Changing a nanobody against a phasin domain-containing protein

The target is a phasin domain-containing protein from Pseudomonadota.

Target sequence: MTDFAPVQEKLTAIMTAHTDYAKGSFEANKQYFAKLATLKTPDEAIQLTTDHMKSARETFVAEAKKIGELYKTFLHGSLTF

Starting nanobody, numbered sequentially along the chain: QVQLVETGGGLVQAGGSLRLSCAASGSTSGIYSMGWFRQAPGKEREFVATISRYTGSTYYADSVKGRFTISRDNGKNMVYLQMHSLKPEDTAIYYCAADYLNYADKARFVDYWGQGTQVTVSS

Computed backbone of the complex, before any changes:
């Protein structure tokens, strides 16, 4: 009798990683626009935007790598049943 | 949403060492960086150090370079500040800070603050 719980756990981890990234990205963007609205000079806006773009890119790369490893783990688990 | 709790402050003699800890709890998804600021009596809150939760990249104020080390344990949502060669000028309330952006060296843009922990360095 095949135990289905490990498959469900792996699928849940994948879904959670996607939703955590989405929630975090949404909050980061919300804070970026809130801060942008308080600025008085173009130089401050350029720096804030540059910093936001850098942090967003670094976050995306790290989260994509994490999610990719979760998919690999799921696929390897499925092939070895 | 996010709560930050500092520990490890205290009284130490000049030349001594202390290690501060900051525990983050709540909805920490999306927090890009965590770090430390400090505020001496009669002065504005000033940047000390920051670390990216995603890359581990660190940045320090010039006044603490070579003496302080920031580190992280993402599994426990912890950030640490190891302080060596302490001077009386380091006396301040140390605040943990968290930020969704890579702009954490500006107190104005910090998204969450801790309650602070007192560090006193005697001569």
């Amino acid at each position: 009798m095949t135990d289905f719980a490990p498959v469900q756990e792996k699928l849940t981890a994948i879904m959670t990683a996607h939703t955590d990234y989405a929630k975090g990205s949404f909050e980061a963007n919300k804070q970026y626009f809130a801060k942008l609205a308080t600025l008085k000079t173009p130089d401050e806006a350029i720096q804030l935007t540059t910093d936001h773009m850098k942090s967003a890119r670094e976050t995306f790369v790290a989260e994509a790598k994490k999610i990719g490893e979760l998919y690999k783990t799921f696929l390897h688990g499925s092939l070895t049943f | 949403q996010v709560q930050l709790v500092e520990t490890g402050g205290g009284l130490v003699q000049a030349g001594g060492s202390l290690r501060l800890s900051c525990a983050a709890s709540g909805s920490t998804s999306g927090i890009y960086s965590m770090g430390w600021f400090r505020q001496a009596p009669g002065k504005e809150r000033e940047f000390v150090a920051t670390i990216s939760r995603y890359t581990g990249s660190t940045y320090y104020a010039d006044s603490v370079k070579g003496r302080f080390t920031i580190s992280r344990d993402n599994g426990k949502n912890m950030v640490y500040l190891q302080m060596h060669s302490l001077k009386p000028e380091d006396t301040a309330i140390y605040y943990c800070a968290a930020d969704y952006l890579n702009y954490a060296d500006k107190a104005r843009f910090v998204d969450y603050w801790g309650q602070g922990t007192q560090v006193t360095v005697s001569s």

All structures and binding outcomes here are computed predictions, and none has been measured.

The first variant changes binder isoleucine 31 to tyrosine in CDR1 and serine 52 to asparagine in CDR2. Neither original residue holds a steady contact with the target. Its predicted affinity comes out behind that of the starting design, which remains the running best. The model cannot place it reliably, so there are no contacts to explain the loss.

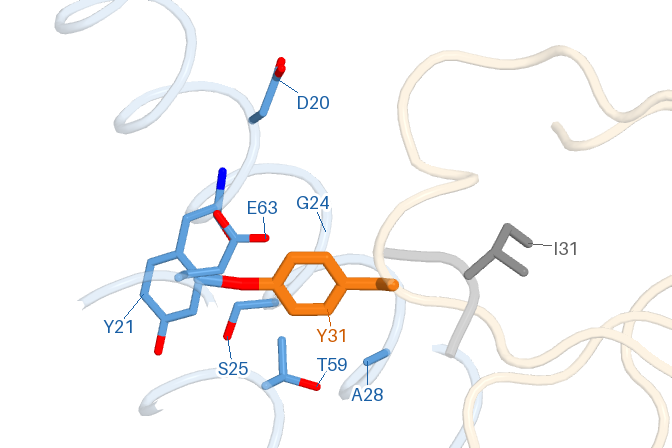
Isoleucine 31 to tyrosine near target Asp20, Tyr21 and Glu63, with the old side chain gray, the new one orange and target residues blue. Each close-up shows one of several predicted models, with close polar atoms joined by dashes; some don't hold up in repeat predictions, and the text doesn't count them.

In CDR3, aspartate 99 goes to threonine and leucine 101 to glutamate. Asp99 forms a salt bridge with target Lys35, and Leu101 lies against target Tyr32, Lys35, Leu48 and His52. This variant is predicted to engage the target more strongly, and both changes carry forward. Thr99 only grazes Lys35, but Glu101 takes over the salt bridge, keeps most of the packing and hydrogen-bonds to the side chain and backbone of His52. Glutamate plausibly suits this partly polar site by offering both a carbon stem and a charged tip.

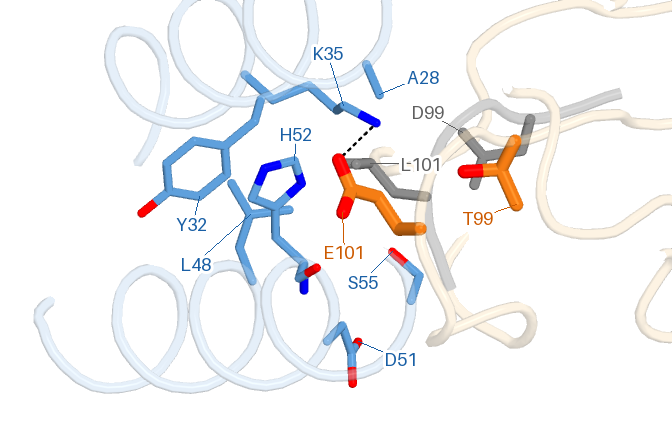
Leucine 101 to glutamate and aspartate 99 to threonine, with target Lys35, Leu48 and His52.

Next, tyrosine 54 in CDR2 becomes glycine and tyrosine 100 in CDR3 becomes arginine. Tyr54 covers target Thr59, Ala62 and Glu63, while Tyr100 rests on target Glu27, Ala28 and Gln31 and makes a backbone hydrogen bond with Ser55. Predicted binding falls far below the running best. No dependable pose emerges, and losing both rings from the target's helices is a possible cause.

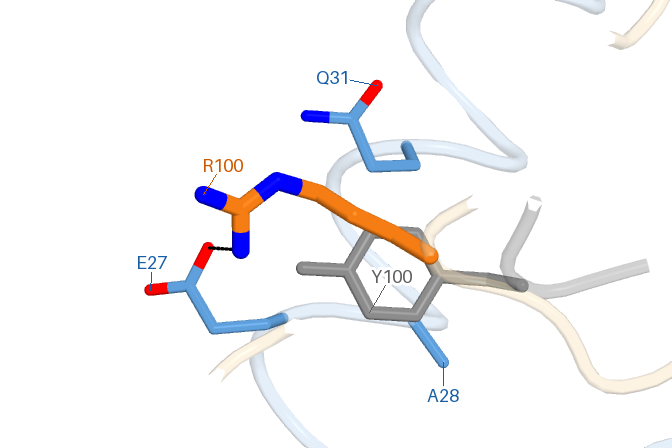
Tyrosine 100 to arginine, with target Glu27, Ala28 and Gln31.

Binder tyrosine 32 and tyrosine 100 each go to phenylalanine. Tyr32, in CDR1, touches target Ser55 and hydrogen-bonds to Glu58, and Tyr100 lies along target Glu27, Ala28 and Gln31. In the prediction, the pair seems to hurt binding badly. Both rings keep their packing, and only the hydrogen bond to Glu58 disappears. Either missing hydroxyl could matter, but the contacts hardly explain so large a drop.

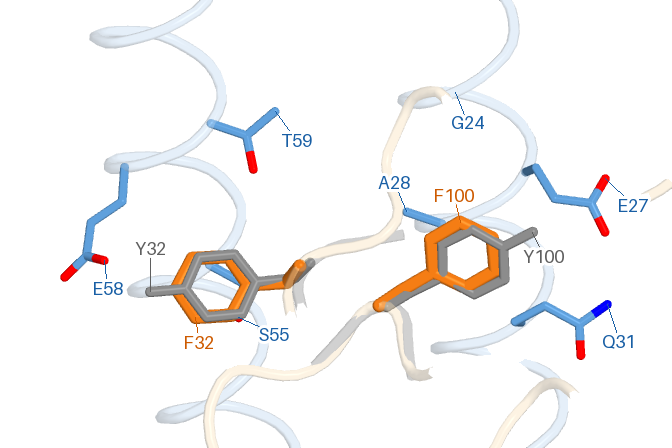
Tyrosines 32 and 100 to phenylalanine, with target Glu27, Gln31, Ser55 and Glu58.

At the end of CDR3, aspartate 111 becomes threonine and tyrosine 112 becomes methionine. Asp111 touches target Gln31 and pairs with Lys35, while Tyr112 just brushes target Glu27. In terms of predicted binding, this is a large step backward. Thr111 and Thr99 hydrogen-bond to Lys35, Met112 makes no lasting contact, and Glu101 loses its bond to the His52 side chain. Neutral hydroxyls may be poor substitutes for a carboxylate beside this lysine.

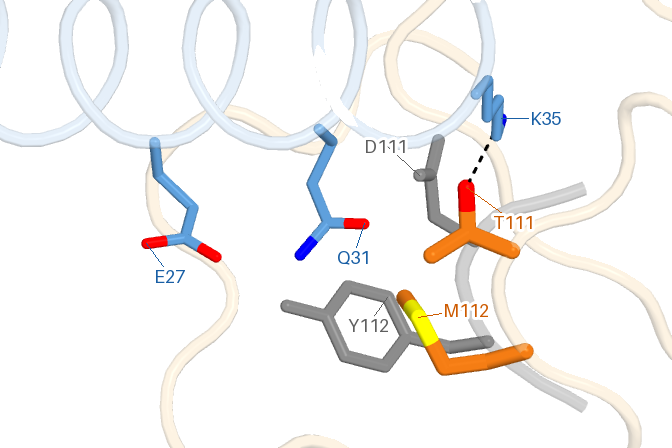
Aspartate 111 to threonine and tyrosine 112 to methionine, with target Glu27, Gln31 and Lys35.

Another CDR3 variant changes glutamate 101 back to leucine and alanine 107 to glutamate. Glu101 bonds to target Lys35 and His52, whereas Ala107 has no regular partner. Applied to the running best, the pair is predicted to disfavor binding. Glu107 also finds no partner. Leu101 fills the site without the polar bonds, and the backbone hydrogen bonds of binder Tyr100 and Phe109 vanish too. This suggests that packing alone is not enough at 101.

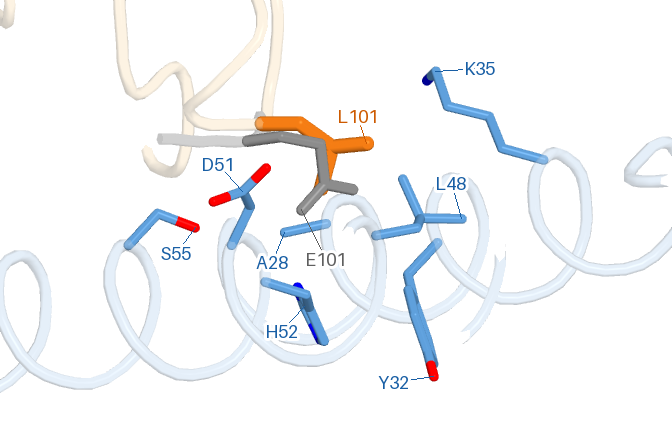
Glutamate 101 to leucine, with target Lys35, Leu48 and His52.

Tyrosine 100 now goes to tryptophan and arginine 108 to lysine, both in CDR3. Tyr100 sits on target Glu27, Ala28 and Gln31, and Arg108 forms a salt bridge with target Glu44. The computed affinity comes out far behind the running best, and the placement is uncertain. Lysine keeps the charge, so the bulkier ring is a reasonable suspect, though neither change is tested alone.

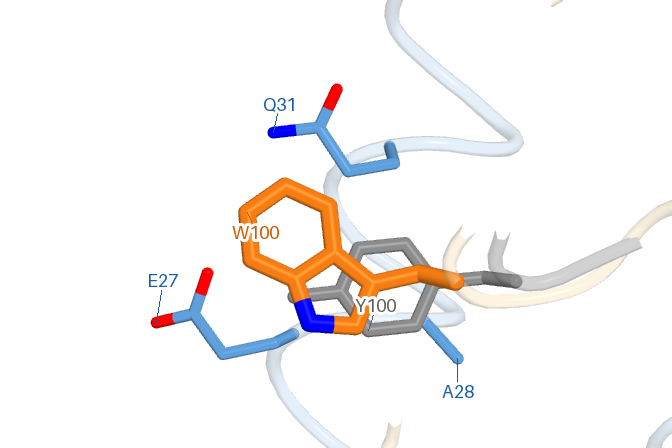
Tyrosine 100 to tryptophan, with target Glu27, Ala28 and Gln31.

Tyrosine 100 and glutamate 101 both become lysine. The first rests against target Ala28 and its neighbors, and the second bonds to target Lys35 and His52. The variant is expected to engage the target far less strongly. No trustworthy pose is available, but a positive charge at 101 would presumably be repelled by Lys35.

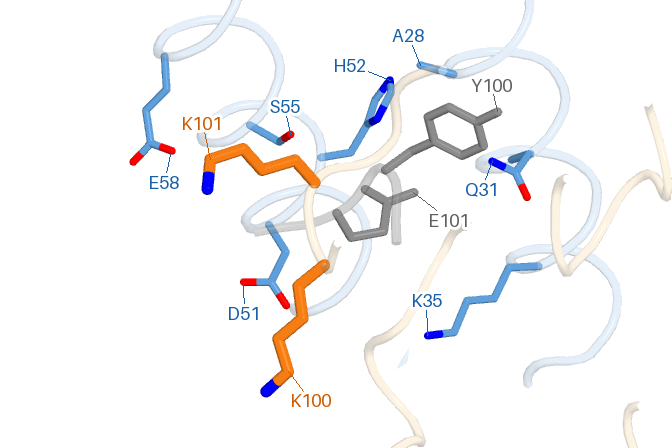
Tyrosine 100 and glutamate 101 to lysine, with target Ala28, Gln31, Lys35 and His52.

In CDR3, asparagine 102 and arginine 108 each go to serine. Asn102 touches target Asp51, Lys54 and Ser55, and Arg108 pairs with target Glu44. Predicted binding goes up, and both serines enter the running best. Ser102 hydrogen-bonds to the backbone of Asp51 and stays against Lys54 and Ser55, while Ser108 merely skims target Lys35. The smaller residue at 102 may fit the helix more closely, and the Glu44 salt bridge appears dispensable here.

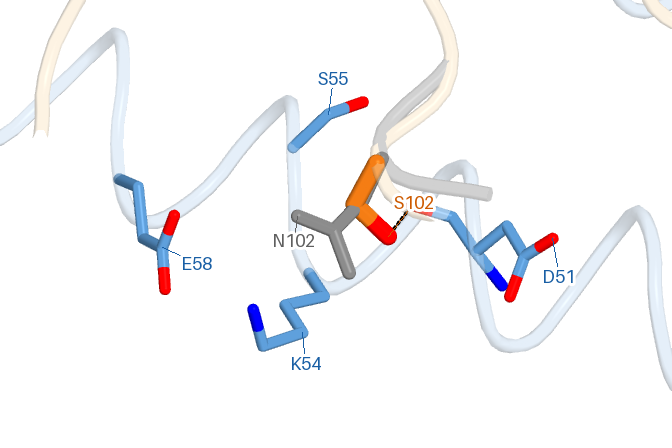
Asparagine 102 to serine, with target Asp51, Lys54 and Ser55.

The next variant combines glycine 30 to serine in CDR1 with glutamate 101 to tyrosine, serine 108 to arginine and phenylalanine 109 to leucine. Gly30 and Ser108 lightly touch target Gly24 and Lys35, respectively. Glu101 bonds to target Lys35 and His52, and Phe109 lies on target Gln47 and Leu48 with a backbone hydrogen bond to Lys35. The set seems to hurt predicted binding and is dropped. The binder shifts: Ser30 bonds to the Gly24 backbone, Arg108 and Leu109 meet target Asp51, and Tyr101 keeps His52 but leaves Lys35. Binder Tyr32 also lets go of target Glu58. The new contacts apparently do not repay those lost.

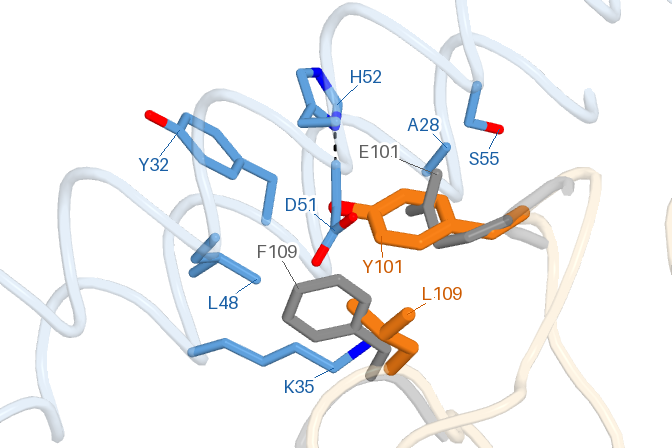
Glutamate 101 to tyrosine and phenylalanine 109 to leucine near target Lys35, Asp51 and His52, with the old binder overlaid on the new pose.

Binder isoleucine 31 goes to tyrosine, tyrosine 32 to methionine, serine 52 to asparagine and serine 108 to arginine. Ile31 and Ser52 have no steady partners, Tyr32 holds target Ser55 and Glu58, and Ser108 grazes target Lys35. In terms of predicted binding, this improves on the running best, and all four changes are kept. Tyr31 reaches target Gly24, Thr59 and Glu63 and hydrogen-bonds to the backbone of Asp20 and Tyr21. Met32 leaves the interface, Asn52 takes up Glu58, and Arg108 regains target Glu44. Binder Thr28 settles against target Lys23, Gly24 and Glu27, while Ser102 loses its earlier contacts. The same Tyr31 and Asn52 fared worse in the first variant, so their value seems to depend on context, perhaps on room made by removing binder Tyr32.

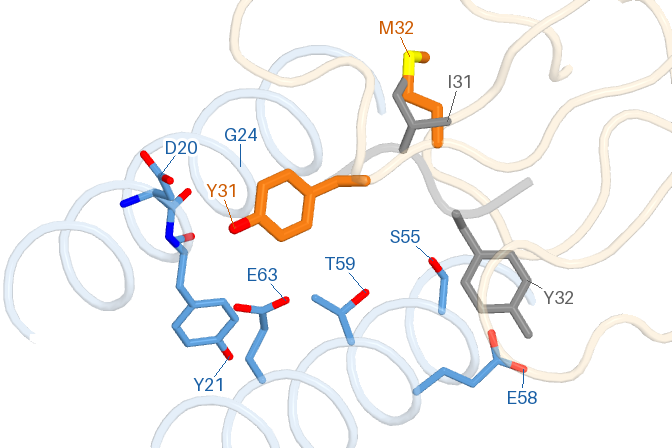
Isoleucine 31 to tyrosine and tyrosine 32 to methionine, with target Asp20, Tyr21, Gly24 and Glu58.

Lysine 106 becomes proline and arginine 108 becomes valine in CDR3. Lys106 leans on target Gln47, and Arg108 pairs with target Glu44. The changes are predicted to disfavor binding heavily, and the model settles on no clear pose. Since serine was tolerated at 108, the lost charge is an incomplete explanation, and proline or branched valine may distort the loop.

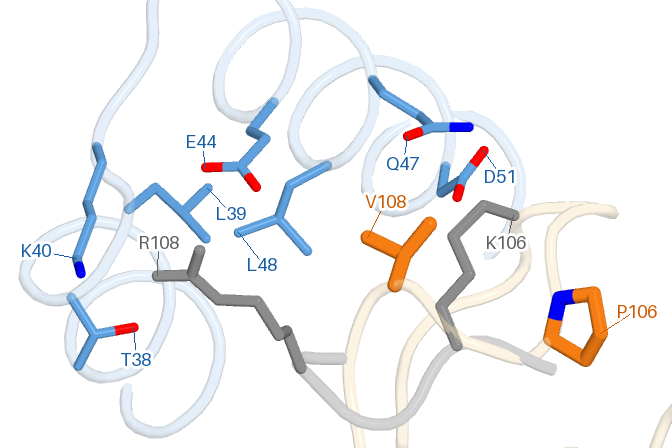
Arginine 108 to valine and lysine 106 to proline near target Glu44 and Gln47, with the variant overlaid on the earlier pose.

Glutamate 101 goes to tyrosine and arginine 108 to leucine. These form salt bridges with target Lys35 and Glu44, respectively. The modelled affinity comes out far behind the running best. Tyr101 lies against target Leu48, Asp51 and His52 without the polar bonds, and Leu108 moves onto target Gln47 and Leu48. Binder Tyr100 and Phe109 lose their backbone hydrogen bonds, as they did with leucine at 101, which hints that glutamate helps hold the loop in register.

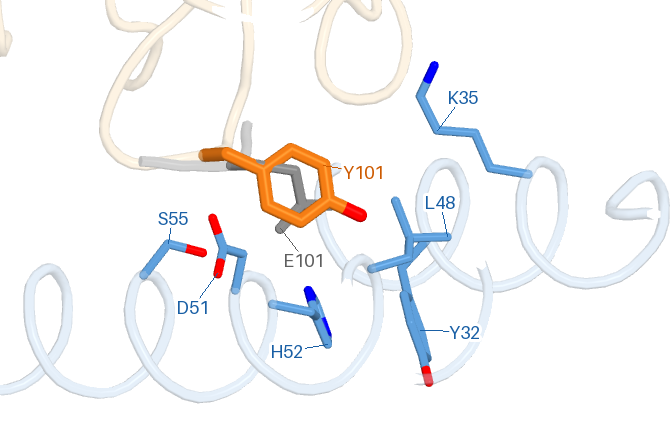
Glutamate 101 to tyrosine, with target Lys35, Leu48, Asp51 and His52.

Tyrosine 54 becomes phenylalanine and phenylalanine 109 becomes leucine. Tyr54 covers target Glu58, Thr59 and Ala62, and Phe109 covers target Gln47 and Leu48. This variant is predicted to engage the target less strongly. Phe54 slides toward target Tyr21 and Glu63, and Leu109 keeps the backbone bond to target Lys35 but moves to Asp51. Binder Asn52 loses Glu58 and Glu101 loses Leu48, so either change may be unseating its neighbors.

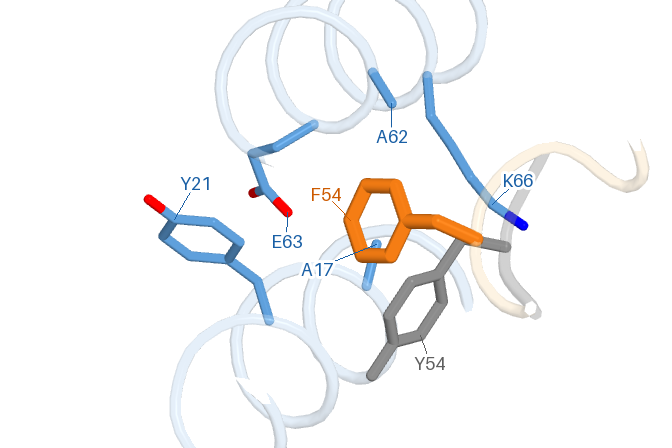
Tyrosine 54 to phenylalanine near target Tyr21, Ala62 and Glu63, with the old binder overlaid on the new pose.

Tyrosine 54 goes to asparagine and, in CDR3, valine 110 to glutamine. Tyr54 spans target Glu58, Thr59 and Ala62, while Val110 has only a glancing contact with target Lys35. Computed binding is sharply down, with no reliable placement. Asparagine may be too small to cover this patch, although Gln110 could also contribute.

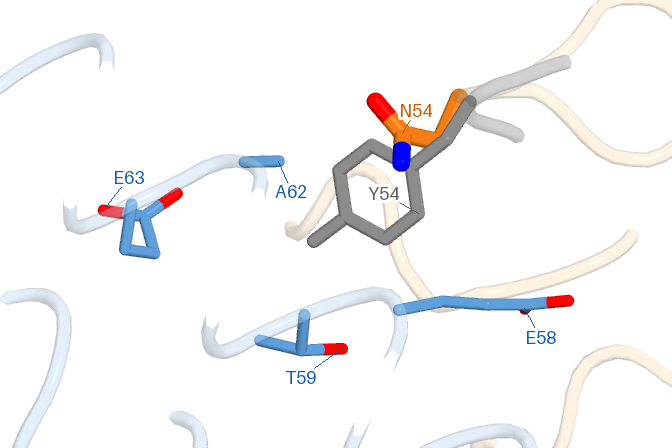
Tyrosine 54 to asparagine near target Glu58, Thr59 and Ala62, with the variant overlaid on the earlier pose.

Tyrosine 54 to arginine is paired with phenylalanine 109 to leucine. The original rings lie on target Glu58, Thr59 and Ala62, and on target Gln47 and Leu48, respectively. The pair seems to hurt predicted binding. Arg54 touches only Thr59, forming no salt bridge with the nearby glutamates, and Leu109 makes only faint contact with target Lys35 and Leu48. Both sites probably prefer a broad ring.

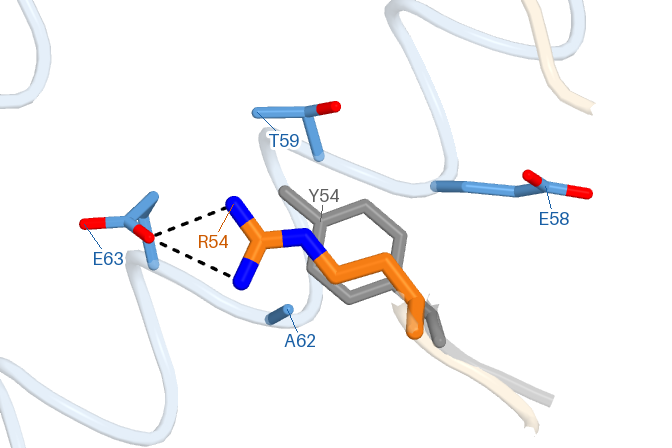
Tyrosine 54 to arginine, with target Glu58, Thr59, Ala62 and Glu63.

Threonine 28 goes to asparagine, glutamate 101 to tyrosine, lysine 106 to leucine and tyrosine 112 to glutamine. On the target, Thr28 touches Lys23, Gly24 and Glu27, Glu101 bonds to Lys35 and His52, Lys106 meets Gln47, and Tyr112 brushes Gln31. Predicted binding takes a large step backward. Without a credible pose the cause is open, though every variant that replaces Glu101 has fallen behind.

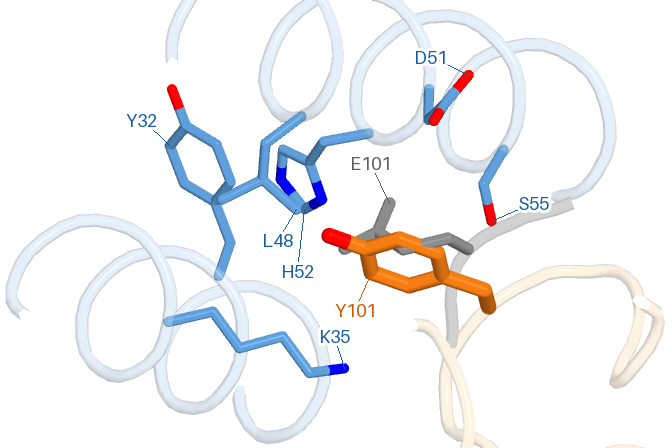
Glutamate 101 to tyrosine, with target Lys35, Leu48 and His52.

The best design overall is the variant that brings together Tyr31, Met32, Asn52 and the restored Arg108, retaining Thr99, Glu101 and Ser102. It is predicted to bind far better than the start, with moderate confidence in its interface.

Final sequence: QVQLVETGGGLVQAGGSLRLSCAASGSTSGYMSMGWFRQAPGKEREFVATINRYTGSTYYADSVKGRFTISRDNGKNMVYLQMHSLKPEDTAIYYCAATYESYADKARFVDYWGQGTQVTVSS

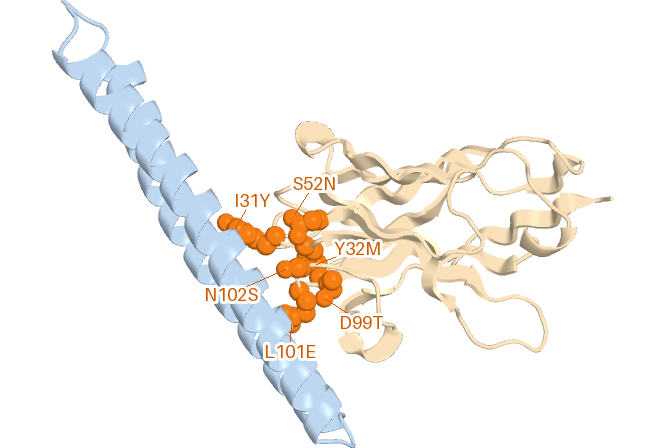
The final complex, with the target pale blue, the binder pale orange and side chains that differ from the start as orange spheres.

For this target, the predictions favor acidic side chains around its Lys35: binder Glu101, which also bonds to target His52, and binder Asp111. They favor aromatic cover on the helices, with binder Tyr100 over target Glu27, Ala28 and Gln31, Tyr54 over Thr59 and Ala62, and Phe109 over Gln47 and Leu48. Binder Tyr31 extends the interface to target Asp20 and Tyr21, but is favored only in the design that also carries Met32. Small polar residues at binder 52 and 102 serve target Glu58, and binder Arg108 pairs with target Glu44, though serine is tolerated there.

The predictions argue against hydrophobic, aromatic or positive residues at binder 101, losing the charge at 111, proline at 106, and replacing the rings at 54, 100 or 109, even with similar side chains. Because every variant combines changes, the preferences that recur, above all Glu101, Tyr54 and Tyr100, are the best supported.